User: The target is the bacterial ribonuclease VapC: MILVDTSAWIEFLRDTGSPSCERVTELLGLEIATCDPVRMEVFAGARDEAHLRSLRGLLARATTLETSPTDYEDAAALYRGCRRGGETVRKLIDCLIAAHAIRAHIPLLQADANFDVLARHTPLMLDRV

The starting antibody Fv, numbered sequentially along each chain: VH: EVQLVESGGGLVQPGGSLRLSCAASGYTSDDYAIHWVRQAPGKGLEWIGGIFSSDGDTIFSPKFKGRFTISADTSKNTAYLQMNSLRAEDTAVYYCARTGRGGVMAYWGQGTLVTVSS VL: DIQMTQSPSSLSASVGDRVTITCRASSSSGITVVHWYQQKPGKAPKLLIYSASILQSGVPSRFSGSRSGTDFTLTISSLQPEDFATYYCQQYNYRTLIWTFGQGTKVEIK

Co-folded model of the target and the binder:
């Protein structure tokens, strides 16, 4: 099972032909995960109600990892850990998404350099494309 | 090119104090830390602690907290290790190291010897 | 605190041999990734591999690193005369911000 980040969903939805776009297409036939922070970001990009329903249908095929209060505390630790390791993750929400993947012991599929920073400083596993 | 030079090592009696210096040259734009690492004769590497360039905060191995302090003088581009209440088991080569990407100690000085003996 | 147990403590090998060194973390909780250093007698340590598997610039491709759970492996595919040295793994705990070295592995000429 692989957690699919918002940045990878965006590559897929825009049909970019990128490696992450192609990887999302492969994973749609397999077991995939999501979490509420990813769902929030994806749904915020909806143009109208019909588009929102389509996005909800797309993400409904994923297993939703429930957010725990410990994910927020670990996200703060992940942020501080990267910073003290010499690199800063600009968005705390990326740390919160990473916390879900770390707690679930599953790889993260992404297309955002912030997760490369996290993978260098934390036990985050990346699904390499 | 980043270069680090330790100094201030020497012979000191048990119970004594000593201050080591780590003079850095070369420049990068990245945030970094200066760490102190020691190696007793014939033994492995042992992390003591570090100081962060971003805010001057320090962190220590629990083993050394209370006896050793770390500081820096940014005007001299120099970090310091103050060692108090020295014991024979503190005899070691003391290295300073600077972090690169991934929190790795990418740049090392050549070390300074501290001998604690009567 | 995460402890790093390195094995073997020493080994003897010939030029051309494949050498494998393992570093095991006591827990996966809060560790980062492991870094690998080479140290020759009387010299400072030198970074070889960072983030478990990324070669430092200028390091020969015969060096490689990998991770399996809490086990980290340094491999030298074909040992060269200049590779006789002591090797250390190192990690830091992103939750406690504590840095830990393994005890070292000495690679000697057989």
């Amino acid at each position: 099972m692989i957690l699919v980040d918002t940045s990878a969903w965006i590559e897929f939805l825009r049909d970019t032909g990128s490696p992450s776009c192609e990887r999302v297409t492969e994973l749609l036939g397999l077991e995939i995960a999501t979490c509420d922070p990813v769902r929030m970001e994806v749904f915020a990009g909806a143009r109208d109600e019909a588009h929102l329903r389509s996005l909800r249908g797309l993400l409904a095929r994923a297993t939703t990892l429930e957010t725990s209060p410990t994910d927020y505390e670990d996200a703060a630790a992940l942020y501080r850990g990267c910073r003290r390791g010499g690199e800063t993750v600009r968005k705390l929400i990326d740390c919160l998404i990473a916390a879900h993947a770390i707690r679930a012991h599953i790889p993260l599929l992404q297309a955002d350099a912030n997760f490369d920073v996290l993978a260098r400083h934390t036990p985050l596993m990346l699904d390499r494309v | 090119e980043v270069q680090l030079v330790e100094s201030g090592g020497g012979l000191v009696q048990p119970g004594g104090s000593l201050r080591l210096s780590c003079a850095a040259s070369g420049y990068t734009s990245d945030d970094y830390a200066i760490h102190w690492v020691r190696q007793a004769p014939g033994k492995g590497l042992e992390w003591i602690g570090g100081i962060f360039s971003s805010d001057g905060d320090t962190i220590f191995s629990p083993k050394f907290k209370g006896r050793f302090t770390i500081s820096a003088d940014t005007s001299k581009n120099t970090a310091y290790l103050q060692m108090n209440s020295l014991r024979a088991e503190d005899t070691a080569v003391y290295y300073c190291a600077r972090t690169g990407r991934g929190g790795v100690m990418a740049y090392w000085g050549q070390g300074t010897l501290v001998t604690v003996s009567s | 605190d995460i402890q790093m147990t390195q094995s073997p403590s020493s080994l003897s090998a010939s030029v051309g041999d494949r050498v494998t060194i393992t570093c095991r973390a006591s827990s996966s909780s809060g560790i980062t990734v492991v870094h690998w250093y080479q140290q020759k007698p009387g010299k400072a340590p030198k970074l070889l591999i960072y983030s478990a598997s990324i070669l430092q610039s200028g390091v020969p491709s015969r060096f490689s690193g990998s991770r399996s759970g809490t086990d980290f492996t340094l491999t030298i595919s074909s040992l060269q005369p200049e590779d006789f040295a002591t090797y250390y793994c190192q990690q830091y705990n992103y939750r406690t911000l504590i840095w830990t070295f393994g005890q070292g592995t000495k690679v000697e000429i057989k």

Every structure and effect on binding here is a model's prediction, with no assay behind it.

The first step puts tyrosine in place of heavy Gly102, valine in place of light Ile31 and tyrosine in place of light Leu97. What happens?

Expert: Heavy Gly102, in CDR-H3, makes a backbone hydrogen bond to target Glu87. Light Ile31 grazes target Pro123, and light Leu97, in CDR-L3, rests on target Arg84. The variant is a better predicted binder and becomes the parent. Light Tyr97 keeps the Arg84 contact, covers target Gly81 and hydrogen-bonds to target Arg80. Light Val31 still grazes Pro123, while heavy Tyr102 finds no steady partner. The ring and hydroxyl at light 97 plausibly help, though this step cannot divide the credit.

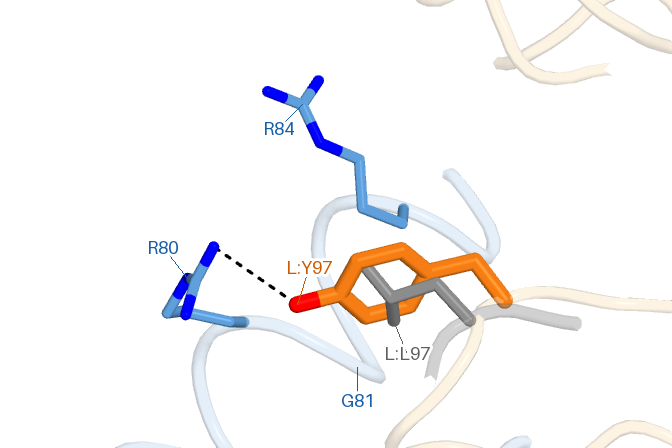
Tyrosine in place of light Leu97 beside target Arg80, Gly81 and Arg84, with the old side chain gray, the new one orange and the target blue. Here and below, any dashes link polar atoms that lie close in one sampled model; the text counts only contacts that most of the models share.

User: What about threonine in place of heavy Gly100?

Expert: This CDR-H3 glycine lightly touches target Gly85, Gly86, Glu87 and Arg120. The edit is predicted to be very harmful and is dropped. No reliable pose emerges, perhaps because a branched side chain crowds the loop or restricts its backbone.

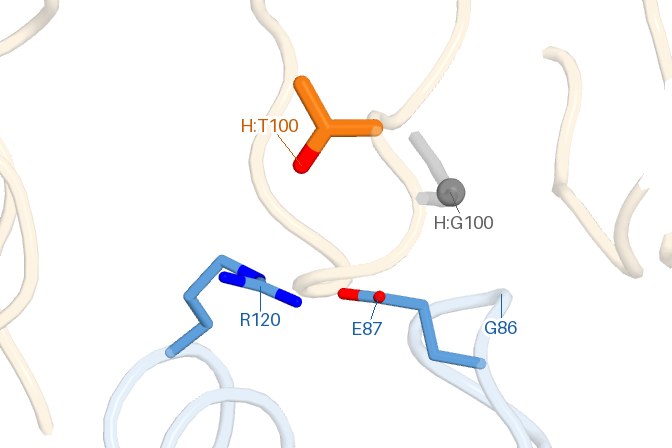
Threonine in place of heavy Gly100, laid onto the parent's pose near target Gly86, Glu87 and Arg120.

User: And proline in place of light Tyr97?

Expert: The tyrosine bonds to target Arg80 and lies against Gly81 and Arg84. Proline comes out far behind in the prediction, so tyrosine stays. The model cannot place the complex with confidence. Proline lacks the reach and the hydroxyl, and may also distort CDR-L3.

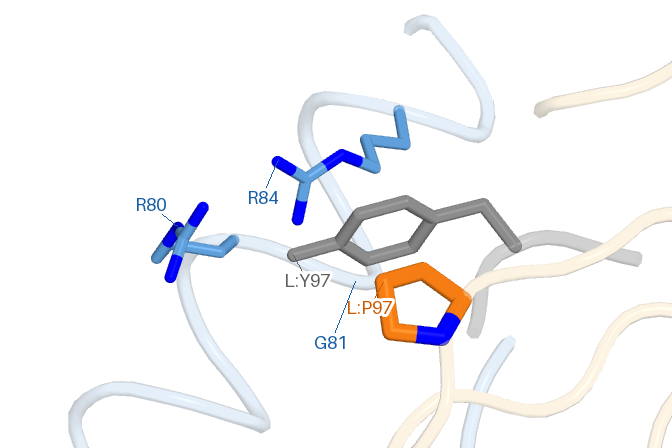
Proline in place of light Tyr97, with target Arg80, Gly81 and Arg84.

User: Suppose arginine goes in place of light Tyr92, and leucine in place of light Tyr97?

Expert: Light Tyr92 hydrogen-bonds to the backbone of target Gly81 and Gly85 and packs against Gly81 and His121. Light Tyr97 holds target Arg80, Gly81 and Arg84. The pair gives a much poorer predicted binder and is discarded. No convincing pose remains. Both rings over the target's helix are gone, and arginine may be repelled by this arginine-rich surface, but the effects are not separated.

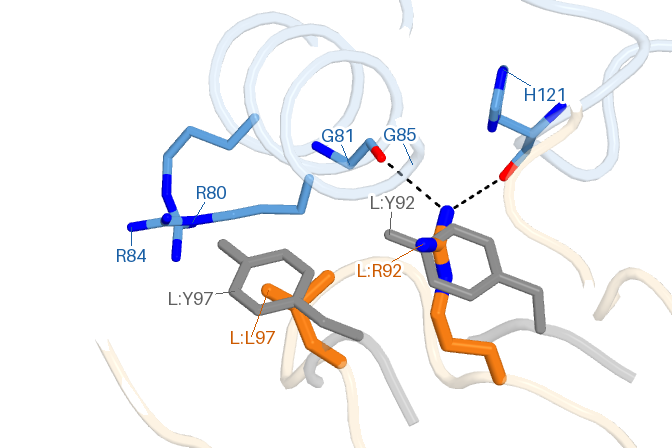
Arginine in place of light Tyr92 and leucine in place of light Tyr97, with target Arg80, Gly81, Arg84, Gly85 and His121.

User: How about tryptophan in place of heavy Ala33, with serine in place of light Gly30?

Expert: Heavy Ala33, in CDR-H1, just reaches target Arg84 and Gly86; light Gly30, in CDR-L1, brushes target Ile102 and Pro123. Together the edits come out ahead in the prediction and carry forward. Heavy Trp33 packs against target Arg83 and Arg84 and bonds to the Arg83 backbone, while light Ser30 has no lasting contact. The pose shifts: heavy Asp55 moves its salt bridge from Arg84 to Arg83, and heavy Ile59 settles against Arg84. A broad aromatic ring suits arginine side chains, so tryptophan is the likelier contributor, though it is not tested alone.

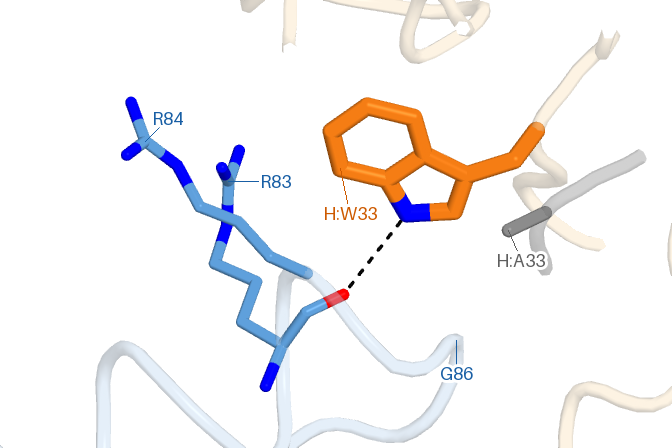
Tryptophan in place of heavy Ala33, near target Arg83, Arg84 and Gly86.

User: Next are glycine in place of light Thr32 and proline in place of light Val33. How do they fare?

Expert: In CDR-L1, Thr32 bonds to the backbone of target Arg120 and packs against target His121, Thr122 and Pro123. Light Val33 leans on Arg120. The combination is predicted to be helpful and joins the parent. Light Gly32 only skims its neighbours, and light Pro33 keeps the Arg120 contact. Elsewhere some packing is lost, but light Arg95 gains a salt bridge to target Asp74 and light Tyr94 meets target Ala77. The reshaped loop may let CDR-L3 sit better.

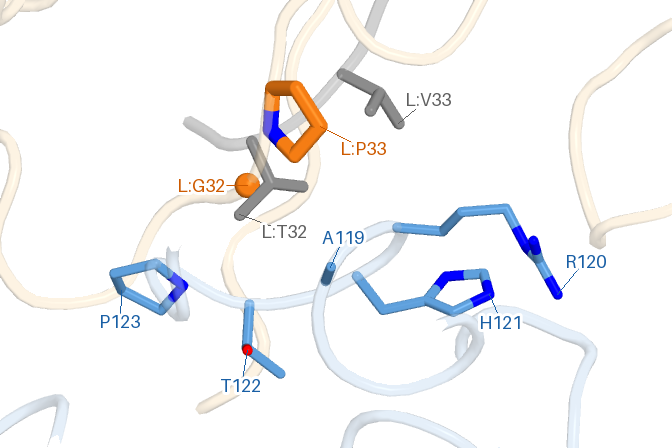
Glycine in place of light Thr32 and proline in place of light Val33, beside target Ala119 through Pro123.

User: What of aspartate in place of light Ser51, plus phenylalanine in place of light Tyr94?

Expert: Light Ser51, in CDR-L2, hardly meets target Arg120. Light Tyr94 spans target Ala77, Leu78, Gly81, Thr122 and Pro123. This is a poorer predicted binder, and the parent stands. Light Asp51 packs against Arg120 without a salt bridge. Light Phe94 touches target His121, Thr122 and Pro123 but leaves the helix around Leu78, and the bridge to target Asp74 disappears. Losing that helix may be the cost, though either edit could be responsible.

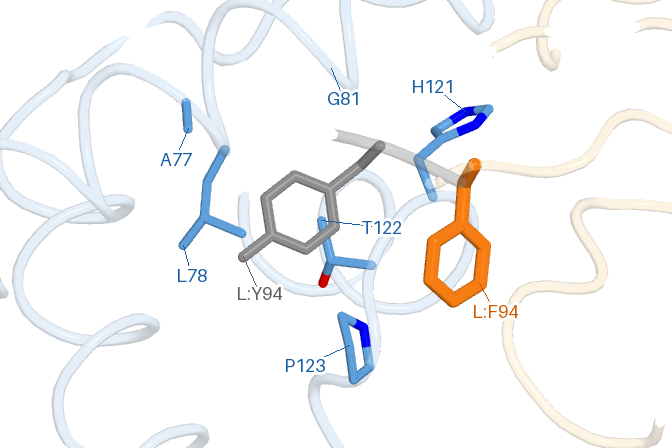
Phenylalanine in place of light Tyr94, with target Ala77, Leu78, Gly81, His121, Thr122 and Pro123.

User: And glutamate in place of heavy Ile59, with isoleucine in place of light Val31?

Expert: Heavy Ile59, in CDR-H2, lies against target Arg84; light Val31 grazes target Thr122 and Pro123. The prediction puts this pair far behind, and neither is kept. There is no dependable pose. Since the starting design already has light Ile31, suspicion falls on glutamate: Arg84 may need nonpolar packing here more than another acid.

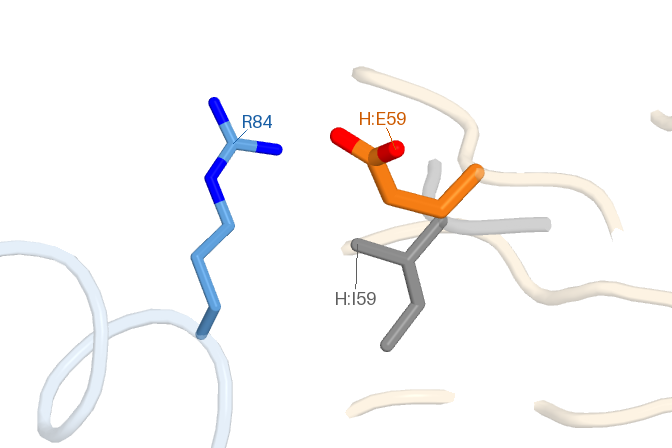
Glutamate in place of heavy Ile59, with target Arg84.

User: What does serine in place of light Pro33 do?

Expert: The proline rests on target Arg120. Replacing it is predicted to be harmful, so it stays. Serine keeps that packing and even adds a hydrogen bond between the two backbones. The contacts therefore don't explain the loss; proline's rigidity may be what counts.

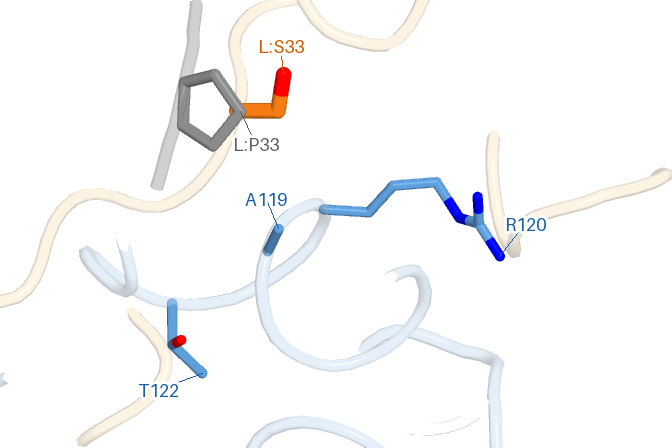
Serine in place of light Pro33, near target Ala119, Arg120 and Thr122.

User: And glutamate in place of heavy Arg101?

Expert: This CDR-H3 arginine has no stable contact with the target. The charge reversal is predicted to be harmless but no gain, and the parent is unchanged. Glutamate finds no partner either, which probably explains the indifference.

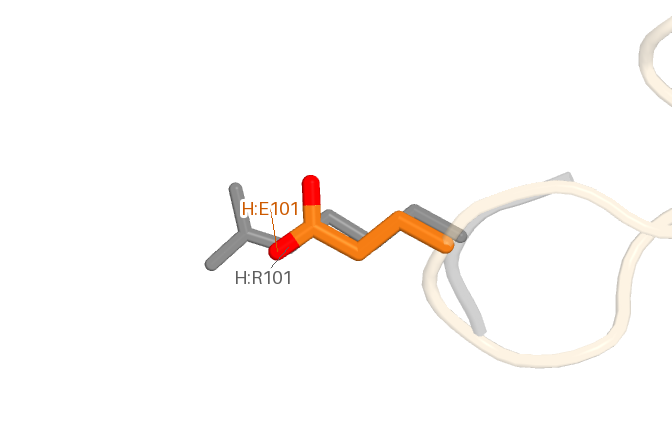
Glutamate in place of heavy Arg101, with no target residue close enough to draw.

User: How does aspartate in place of heavy Phe52 fare?

Expert: In the parent, this CDR-H2 ring no longer touches the target consistently. Aspartate makes a better predicted binder and is adopted. It only brushes target Arg83, so direct contact explains little. An acid near the target's arginines may offer longer-range attraction that the idle ring could not.

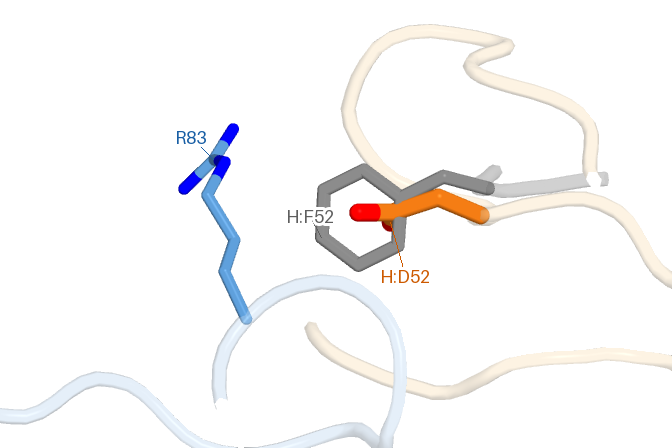
Aspartate in place of heavy Phe52, near target Arg83.

User: What about alanine in place of heavy Gly103, with lysine in place of light Arg95?

Expert: Heavy Gly103 skims target Gly85, Gly86, Glu87 and His121, and light Arg95 forms a salt bridge with target Asp74. The pair comes out level in the prediction and is not taken up. Heavy Ala103 packs against Gly86, while light Lys95 scarcely reaches Asp74. A gain may offset a loss, or both may matter little.

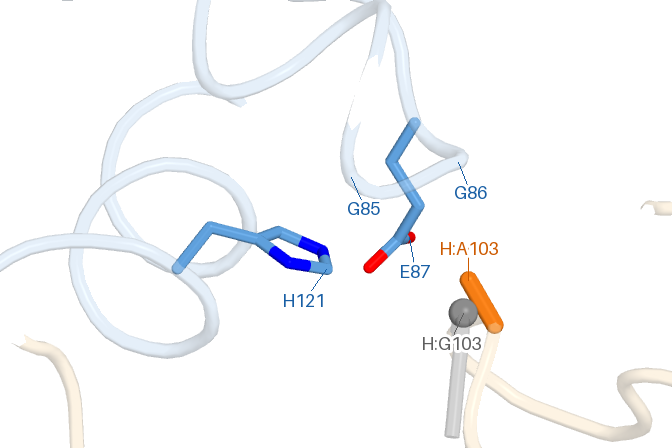
Alanine in place of heavy Gly103, with target Gly85, Gly86, Glu87 and His121.

User: In the light chain, what about leucine in place of Ser30, tryptophan in place of Gly32 and glutamate in place of Arg95?

Expert: Light Ser30 grazes target Pro123, light Gly32 skims target His121, Thr122 and Pro123, and light Arg95 pairs with target Asp74. The trio comes out behind in the prediction and is set aside. Light Trp32 packs against His121, Thr122 and Pro123, but light Leu30 and Glu95 hold nothing steadily. Glutamate may be repelled by Asp74, or tryptophan may crowd the loop; the step cannot say which.

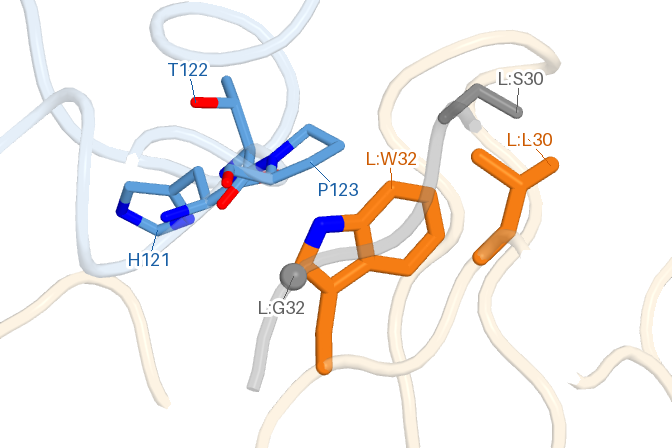
Tryptophan in place of light Gly32 and leucine in place of light Ser30, near target His121, Thr122 and Pro123.

User: And leucine in place of light Tyr97, on its own?

Expert: The tyrosine still bonds to target Arg80 and covers Gly81 and Arg84. Returning to the starting residue is predicted to be very harmful, so the parent stands. Leucine keeps only Arg84, suggesting that the reach to Arg80 and Gly81 matters. This edit could also account for the earlier loss alongside light Arg92.

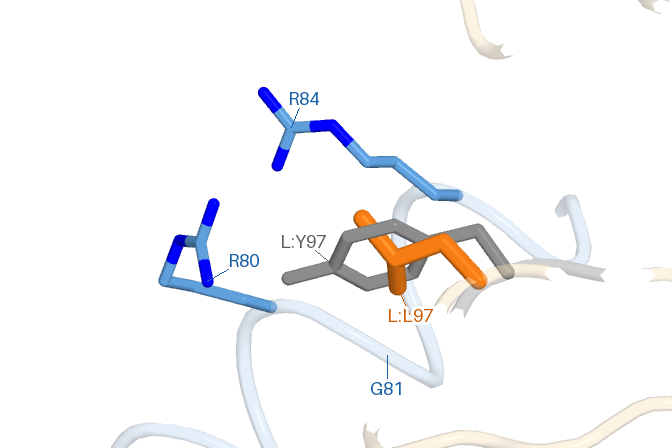
Leucine in place of light Tyr97, with target Arg80, Gly81 and Arg84.

User: What about aspartate in place of light Tyr97?

Expert: The same contacts with target Arg80, Gly81 and Arg84 are at stake. The result is a far poorer predicted binder, and tyrosine remains. No trustworthy pose forms. Despite its complementary charge, aspartate, like leucine and proline, probably cannot replace a long ring tipped with a hydroxyl.

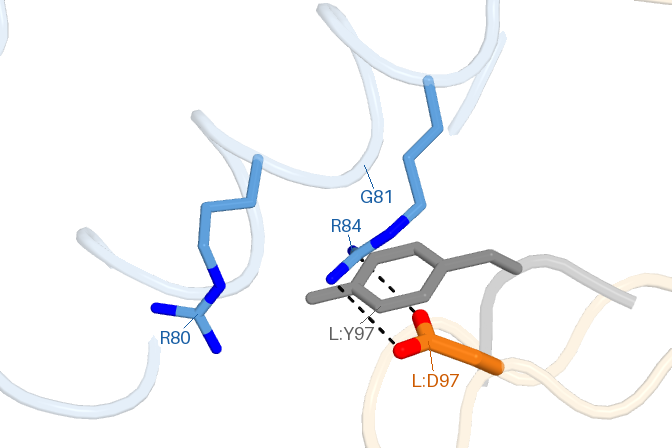
Aspartate in place of light Tyr97, with target Arg80, Gly81 and Arg84.

User: Which design is best overall?

Expert: The parent left by the heavy Asp52 step, a far better predicted binder than the start, with a confidently modelled interface. It carries heavy Trp33, Asp52 and Tyr102, and light Ser30, Val31, Gly32, Pro33 and Tyr97.

Its sequence is: VH: EVQLVESGGGLVQPGGSLRLSCAASGYTSDDYWIHWVRQAPGKGLEWIGGIDSSDGDTIFSPKFKGRFTISADTSKNTAYLQMNSLRAEDTAVYYCARTGRYGVMAYWGQGTLVTVSS VL: DIQMTQSPSSLSASVGDRVTITCRASSSSSVGPVHWYQQKPGKAPKLLIYSASILQSGVPSRFSGSRSGTDFTLTISSLQPEDFATYYCQQYNYRTYIWTFGQGTKVEIK

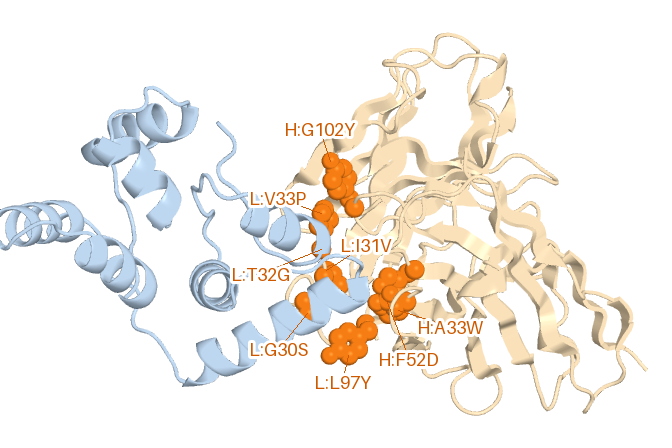
The whole final complex, with the target pale blue, the binder pale orange and side chains that differ from the start as orange spheres.

User: So what does this target want from a binder?

Expert: The predictions favor tyrosines over the target's helix from Ala77 to Gly85. Light Tyr97, bonded to target Arg80, has the clearest support; light Tyr92 bonds to the backbone of target Gly81 and Gly85, and light Tyr94 bridges the helix and target Pro123.

Target Arg83 and Arg84 suit packing from heavy Trp33 and Ile59, with acids at heavy 52, 55 and 57 around them. Target Arg120 takes light Pro33 and heavy Tyr102, which now also meets target Glu87 and His121. Light Arg95 pairs with target Asp74, though that bridge may be dispensable.

The predictions disfavor leucine, proline or aspartate at light 97, threonine at heavy 100 and serine at light 33. With less certainty, they also argue against an acid at heavy 59 or light 95. Negative charge appears useful beside the target's arginines, but not at the expense of the side chains that pack against them.